# Editing a nanobody against a Bacillus lactoylglutathione lyase

Target, lactoylglutathione lyase from the Bacillus cereus group: MKVFRLELFVEDLKKSADFYKDLLGFEITKHKSTAISLQYTNLSLLLTKESTWKTDHYFKKMNKSSKGKGVEFILQPKNFDSLYHHIKKSGYQLESELTLQSWGSNDFRIIDPDGYYWRIST

Starting nanobody (VHH): QVQLQESGGGLVQPGGSLRLSCAASGSNLSPYIMGWYRQAPGKQRELVAAINSLGQITYADSVKGRFTISRDNAKNTVYLQMNSLKPEDTAVYYCTAIDNSTGRRYWGQGTQVTVSS

The site ran along target residues Leu98 to Asn106, two strand segments joined by a loop at Ser102 and Trp103. Beside them lay Thr122 and the stretch from Pro77 to Asp81, where a loop enters a helix. Numbering is sequential along each chain, not an antibody scheme, and every edit was to the nanobody. All structures and binding outcomes here are computational estimates, and none was measured.

## Round 1: arginine in place of Asn52, tyrosine in place of Ser101

Predicted affinity fell sharply from the starting design, and no reliable binding mode emerged. Binder Asn52, in CDR2, had rested against target Leu100 and Asn106 and hydrogen bonded to the latter. Binder Ser101, in CDR3, had made a main-chain hydrogen bond with target Phe80. Either larger replacement may have crowded the interface.

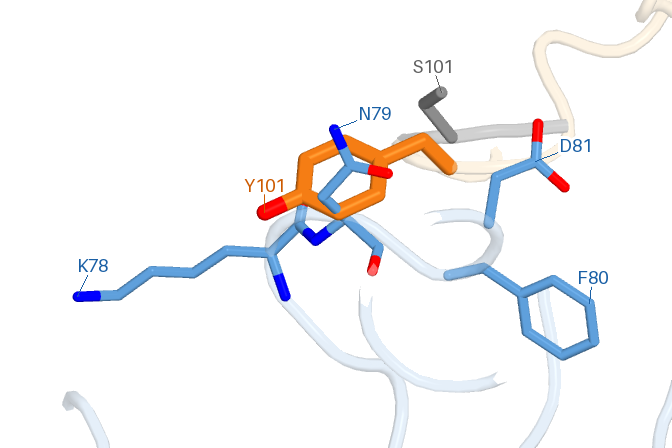
Tyrosine in place of Ser101, overlaid on the earlier pose near target Asn79 and Phe80, with the old side chain gray, the new one orange and target residues blue. Only one of the repeated predictions is pictured each time, with dashes for its possible hydrogen bonds; the discussion ignores those that don't recur across predictions.

## Round 2: lysine in place of Asn100, threonine in place of Ser101

These CDR3 edits were expected to reduce affinity greatly. Binder Asn100 had hydrogen bonded to target Asp81 and Asn106, linking the helix to the strand. Lysine might seem a natural partner for aspartate, but it cannot both donate and accept hydrogen bonds as an amide does. The variant could not be placed with confidence.

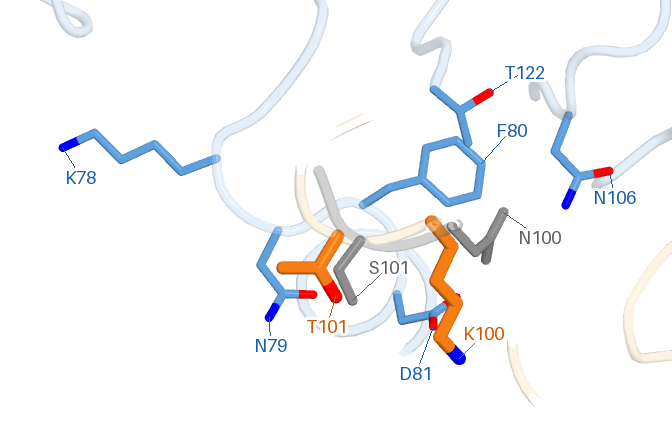
Lysine in place of Asn100 and threonine in place of Ser101, overlaid on the earlier pose near target Phe80, Asp81 and Asn106.

## Round 3: glycine in place of Ala50, tyrosine in place of Asn52

Predicted affinity decreased steeply, leaving no trustworthy pose. In CDR2, binder Ala50 had only grazed target Leu100 and Gly104. Removing its methyl freed little room, and a tyrosine ring was perhaps too large for the spot Asn52 had filled beside target Asn106.

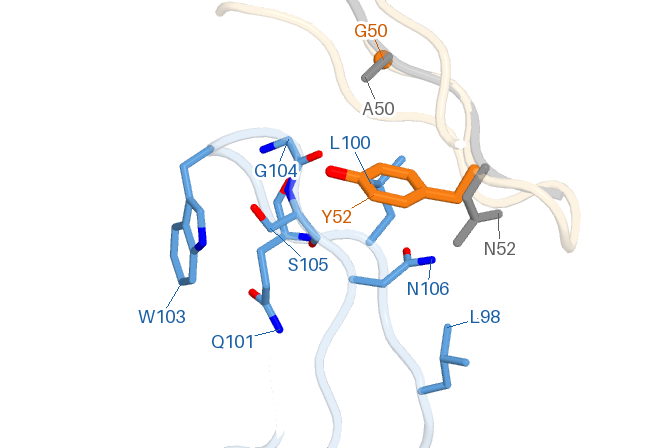
Glycine in place of Ala50 and tyrosine in place of Asn52, overlaid on the earlier pose near target Leu100, Gly104 and Asn106.

## Round 4: histidine in place of Thr58, threonine in place of Asn100

This time predicted affinity fell plainly. Binder Thr58, in CDR2, had packed against target Leu100 and Ser102, whereas histidine kept only Ser102. Binder Thr100 still hydrogen bonded to target Asp81 and now leaned on Thr122, but lost the bond to Asn106. Either loss could have mattered.

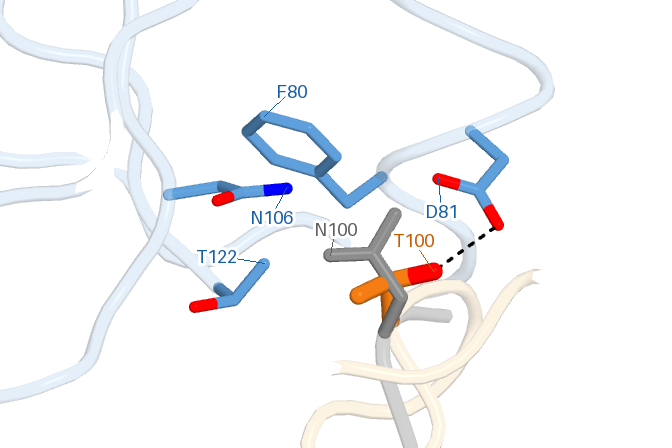
Threonine in place of Asn100, with target Phe80, Asp81, Asn106 and Thr122.

## Round 5: histidine in place of Thr58, valine in place of Asn100

A large decrease in predicted affinity followed, with no dependable pose. This variant differed from that of round 4 only at binder position 100. Valine has threonine's shape without its hydroxyl, so the poorer result suggested that a polar group facing target Asp81 was valuable.

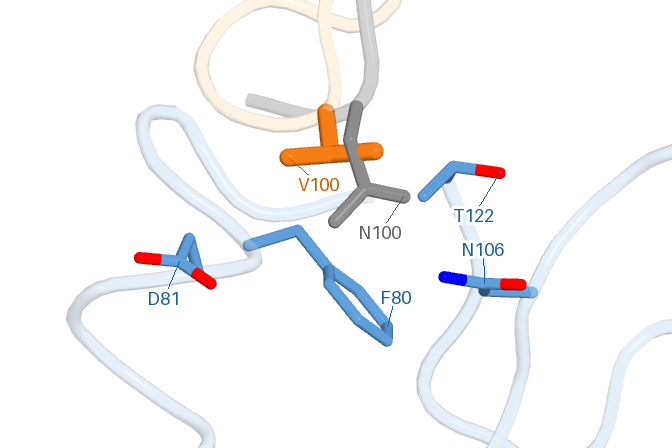
Valine in place of Asn100, with target Asp81, Asn106 and Thr122.

## Round 6: aspartate in place of Asn52, arginine in place of Ile98

Predicted affinity dropped far below the running best, still the starting design. Binder Ile98, in CDR3, had just brushed target Gly104, while Asn52 sat against target Leu100. Partly burying either new charge could have been costly, but the pose was too uncertain to tell.

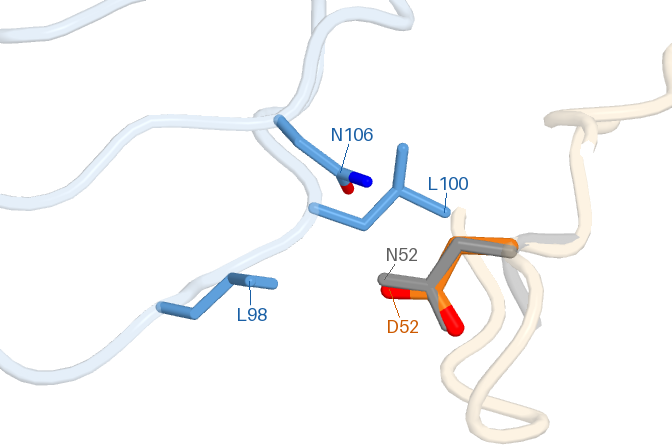
Aspartate in place of Asn52, overlaid on the earlier pose near target Leu98, Leu100 and Asn106.

## Round 7: methionine in place of Asn100, tyrosine in place of Ser101

The pair was expected to reduce affinity severely and gave no convincing complex. Methionine is poorly equipped to replace the hydrogen bonds from binder Asn100 to target Asp81 and Asn106. Tyrosine again added bulk beside target Phe80, although its own effect was never isolated.

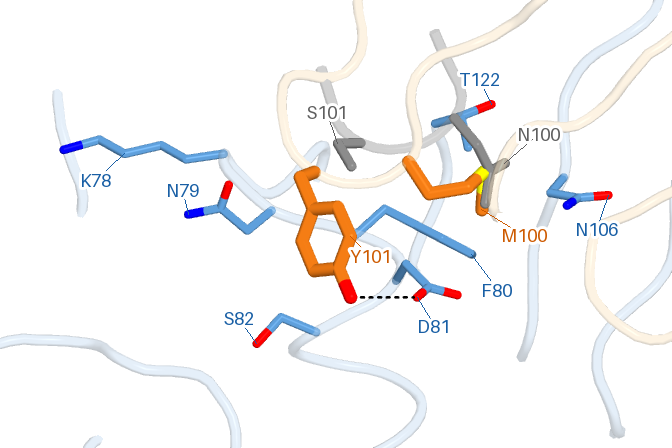
Methionine in place of Asn100 and tyrosine in place of Ser101, with target Asn79, Phe80, Asp81 and Asn106.

## Round 8: threonine in place of Ile57, methionine in place of Ile98

Predicted affinity rose, and both edits were carried forward. At CDR2 position 57, threonine skimmed target Leu100 much as isoleucine had. Binder Met98 extended a faint contact with target Gly104 to Ser105 and Thr122. Its flexible, unbranched chain may have followed the surface better, though such light contacts explained little.

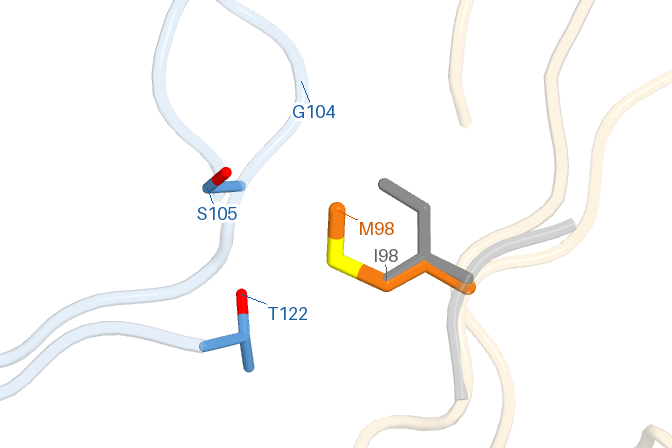
Methionine in place of Ile98, with target Gly104, Ser105 and Thr122.

## Round 9: valine in place of Thr58, valine in place of Ser101

These edits were expected to enhance affinity and joined the running best. Binder Val58 kept threonine's packing on target Leu100 and Ser102, with a methyl replacing the hydroxyl, which plausibly suited the leucine.

In the round 8 design, binder Ser101 had hydrogen bonded to target Asn79. Valine packed against that residue instead and preserved the main-chain bond with Phe80. Binder Asn100 stopped packing on target Asp81 but still hydrogen bonded to it. Neither valine could be credited alone.

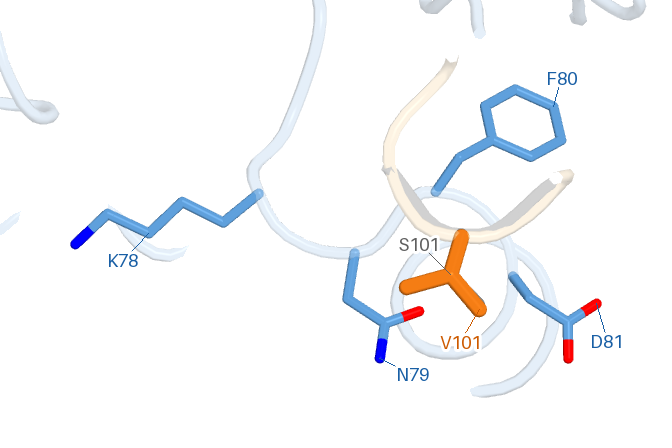
Valine in place of Ser101, with target Lys78, Asn79, Phe80 and Asp81.

## Round 10: phenylalanine in place of Ala50, aspartate in place of Asn100

Predicted affinity decreased heavily, and no pose could be trusted. Binder Ala50 had lain at the edge of target Leu100, where a ring may not have fitted. Binder Asn100 had packed on target Phe80 and bonded to Asp81 and Asn106, and aspartate lacked its hydrogen bond donor.

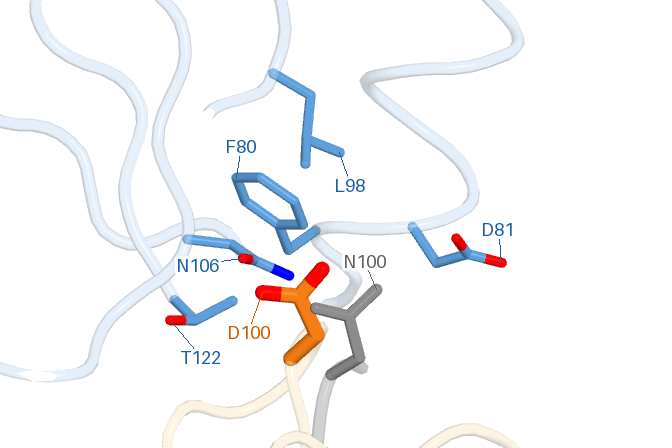
Aspartate in place of Asn100, overlaid on the earlier pose near target Phe80, Asp81 and Asn106.

## Round 11: asparagine in place of Ile33, phenylalanine in place of Asn100

Here predicted affinity fell a long way, with no credible binding mode. Binder Ile33, in CDR1, had covered target Leu100, Ser105 and Asn106. The edits made that packing residue polar and put a nonpolar ring opposite target Asp81, so both may have been mismatched.

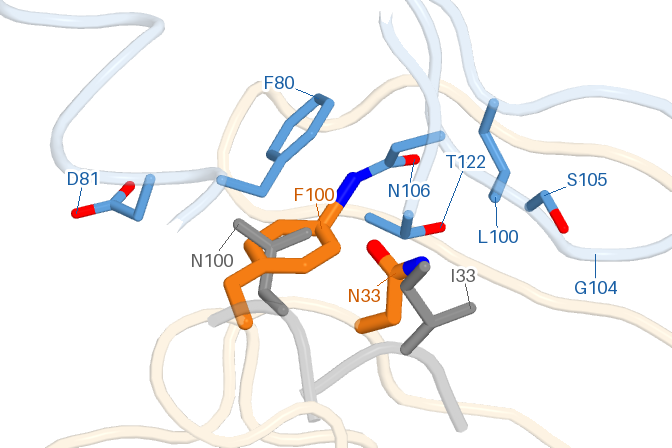
Asparagine in place of Ile33 and phenylalanine in place of Asn100, with target Asp81, Leu100, Ser105 and Asn106.

## Round 12: serine in place of Asp99, serine in place of Thr102

Predicted affinity increased, making this the running best. In CDR3, binder Asp99 had made no lasting target contact, and serine only grazed target Thr122. Binder position 102 stayed in faint contact with target Lys78.

Between them, binder Asn100 gained a main-chain hydrogen bond with target Asp81, while binder Ile33 lost its packing on target Leu100. The smaller side chains may have let CDR3 settle against the helix.

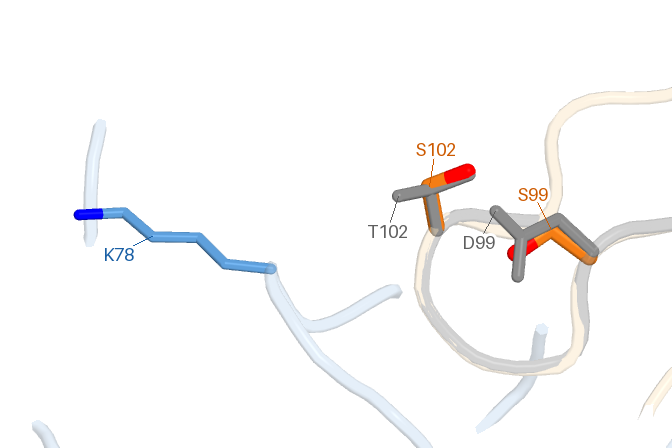
Serine in place of Asp99 and serine in place of Thr102, with target Lys78.

## Round 13: asparagine in place of Pro31, valine in place of Leu54

Predicted affinity was essentially unchanged, so neither edit was kept. Binder Pro31, in CDR1, had lacked a steady contact, and asparagine added a hydrogen bond to target Asp81. In CDR2, Val54 brushed target Leu98 as leucine had. Binder Ile33 regained its packing on target Leu100, without net benefit.

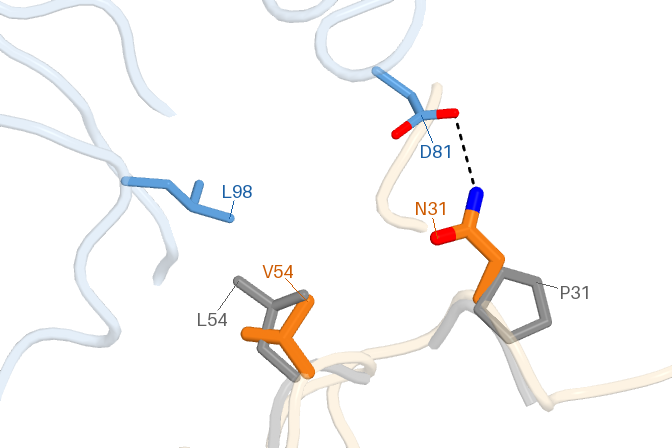
Asparagine in place of Pro31 and valine in place of Leu54, with target Asp81 and Leu98.

## Round 14: asparagine in place of Pro31, glutamate in place of Arg104

Predicted affinity held level, and the running best stood. Binder Asn31 again bonded to target Asp81, while CDR3 position 104 made no persistent contact with either charge. The new bond may simply have replaced one to water.

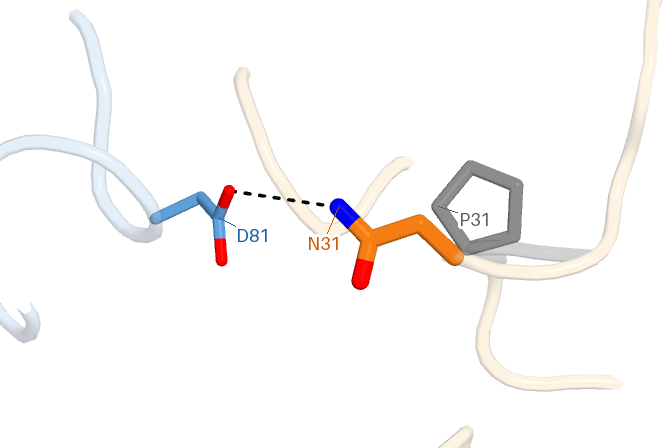
Asparagine in place of Pro31, with target Asp81.

## Round 15: aspartate in place of Asn52, tyrosine in place of Met98

Predicted affinity fell markedly. Binder Asp52 retained asparagine's contacts with target Leu100 and Asn106, and binder Tyr98 packed on target Thr122, which methionine had only grazed. Binder Ile33 and Leu54 also gained packing.

However, binder Gln56 lost its hydrogen bond to the backbone of target Leu100, and the main-chain bond with target Phe80 shifted from binder Val101 to Asn100. The ring may have displaced the loops, or the new charge may have been costly despite its intact contacts.

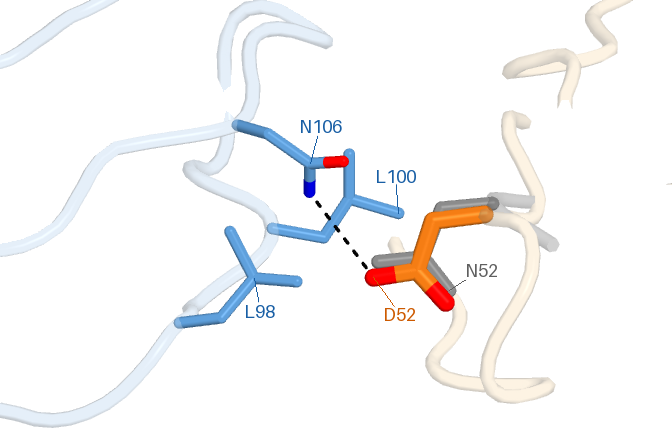
Aspartate in place of Asn52, with target Leu98, Leu100 and Asn106.

## Round 16: leucine in place of Ile51, leucine in place of Val58

These CDR2 edits were expected to reduce affinity. Binder position 51 still only skimmed target Leu100, and Leu58 packed on target Leu100 and Ser102 as valine had. Binder Ala50 and Leu54 even gained packing, so the contacts did not explain the decline.

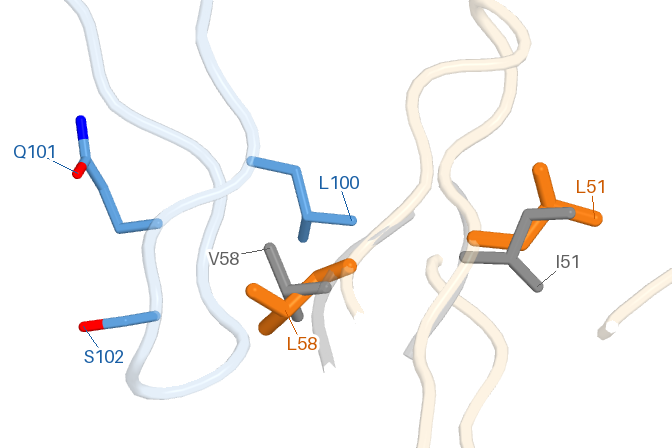
Leucine in place of Ile51 and leucine in place of Val58, with target Leu100, Gln101 and Ser102.

## Round 17: arginine in place of Ile51, glutamate in place of Asn100

Predicted affinity barely moved, and the edits were not retained. Binder Arg51 stayed marginal to target Leu100. Binder Glu100 kept the main-chain bond with target Asp81 but lost the other hydrogen bonds to Asp81 and Asn106 and the packing on Phe80. Binder Ile33 regained target Leu100. The contacts did not account for this tolerance, which showed that neither asparagine nor a neutral charge was strictly required at position 100.

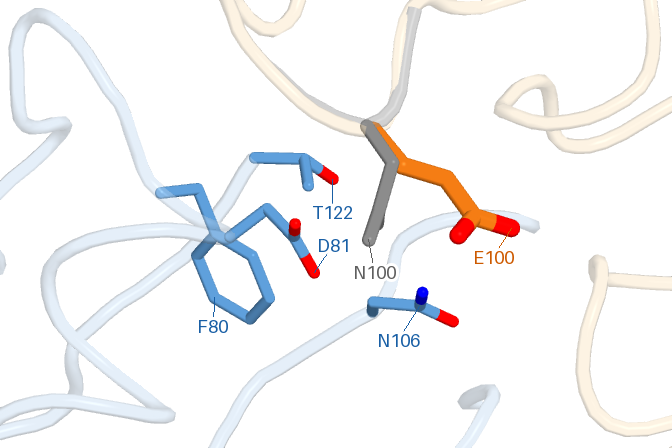
Glutamate in place of Asn100, with target Phe80, Asp81, Asn106 and Thr122.

## The final design and what the target wants

The overall best came from round 12, carrying Thr57, Val58, Met98, Ser99, Val101 and Ser102. Its predicted affinity was far above that of the start, and its interface was modelled with confidence.

Final sequence: QVQLQESGGGLVQPGGSLRLSCAASGSNLSPYIMGWYRQAPGKQRELVAAINSLGQTVYADSVKGRFTISRDNAKNTVYLQMNSLKPEDTAVYYCTAMSNVSGRRYWGQGTQVTVSS

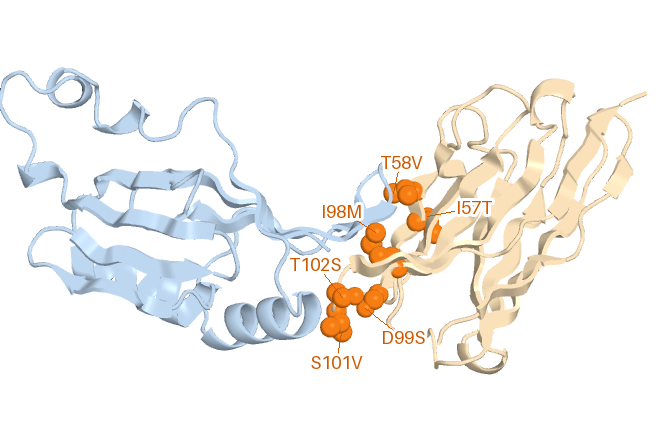
The whole final complex, with the target pale blue, the binder pale orange and side chains that differ from the start as orange spheres.

Along the target strands, the predictions favored compact packing with well-placed amides. Binder Ile33 covered target Ser105 and Asn106, framework Leu47 met target Trp103, and Val58 lay on target Leu100 and Ser102. Binder Asn52 bonded to target Asn106, and Gln56 to the backbone of target Leu98 and Leu100.

At the helix, they favored main-chain bonds from binder Asn100 and Val101 to target Asp81 and Phe80. The best design paired these with an amide at position 100 reaching target Asp81 and Asn106, a small nonpolar side chain at 101, and serines on either side.

Because edits came in pairs, the warnings are tentative. The predictions disfavored variants that replaced binder Asn52, put a nonpolar residue at 100, enlarged position 58, or added an aromatic ring at 50, 98 or 101. An extra hydrogen bond from position 31 brought no predicted gain.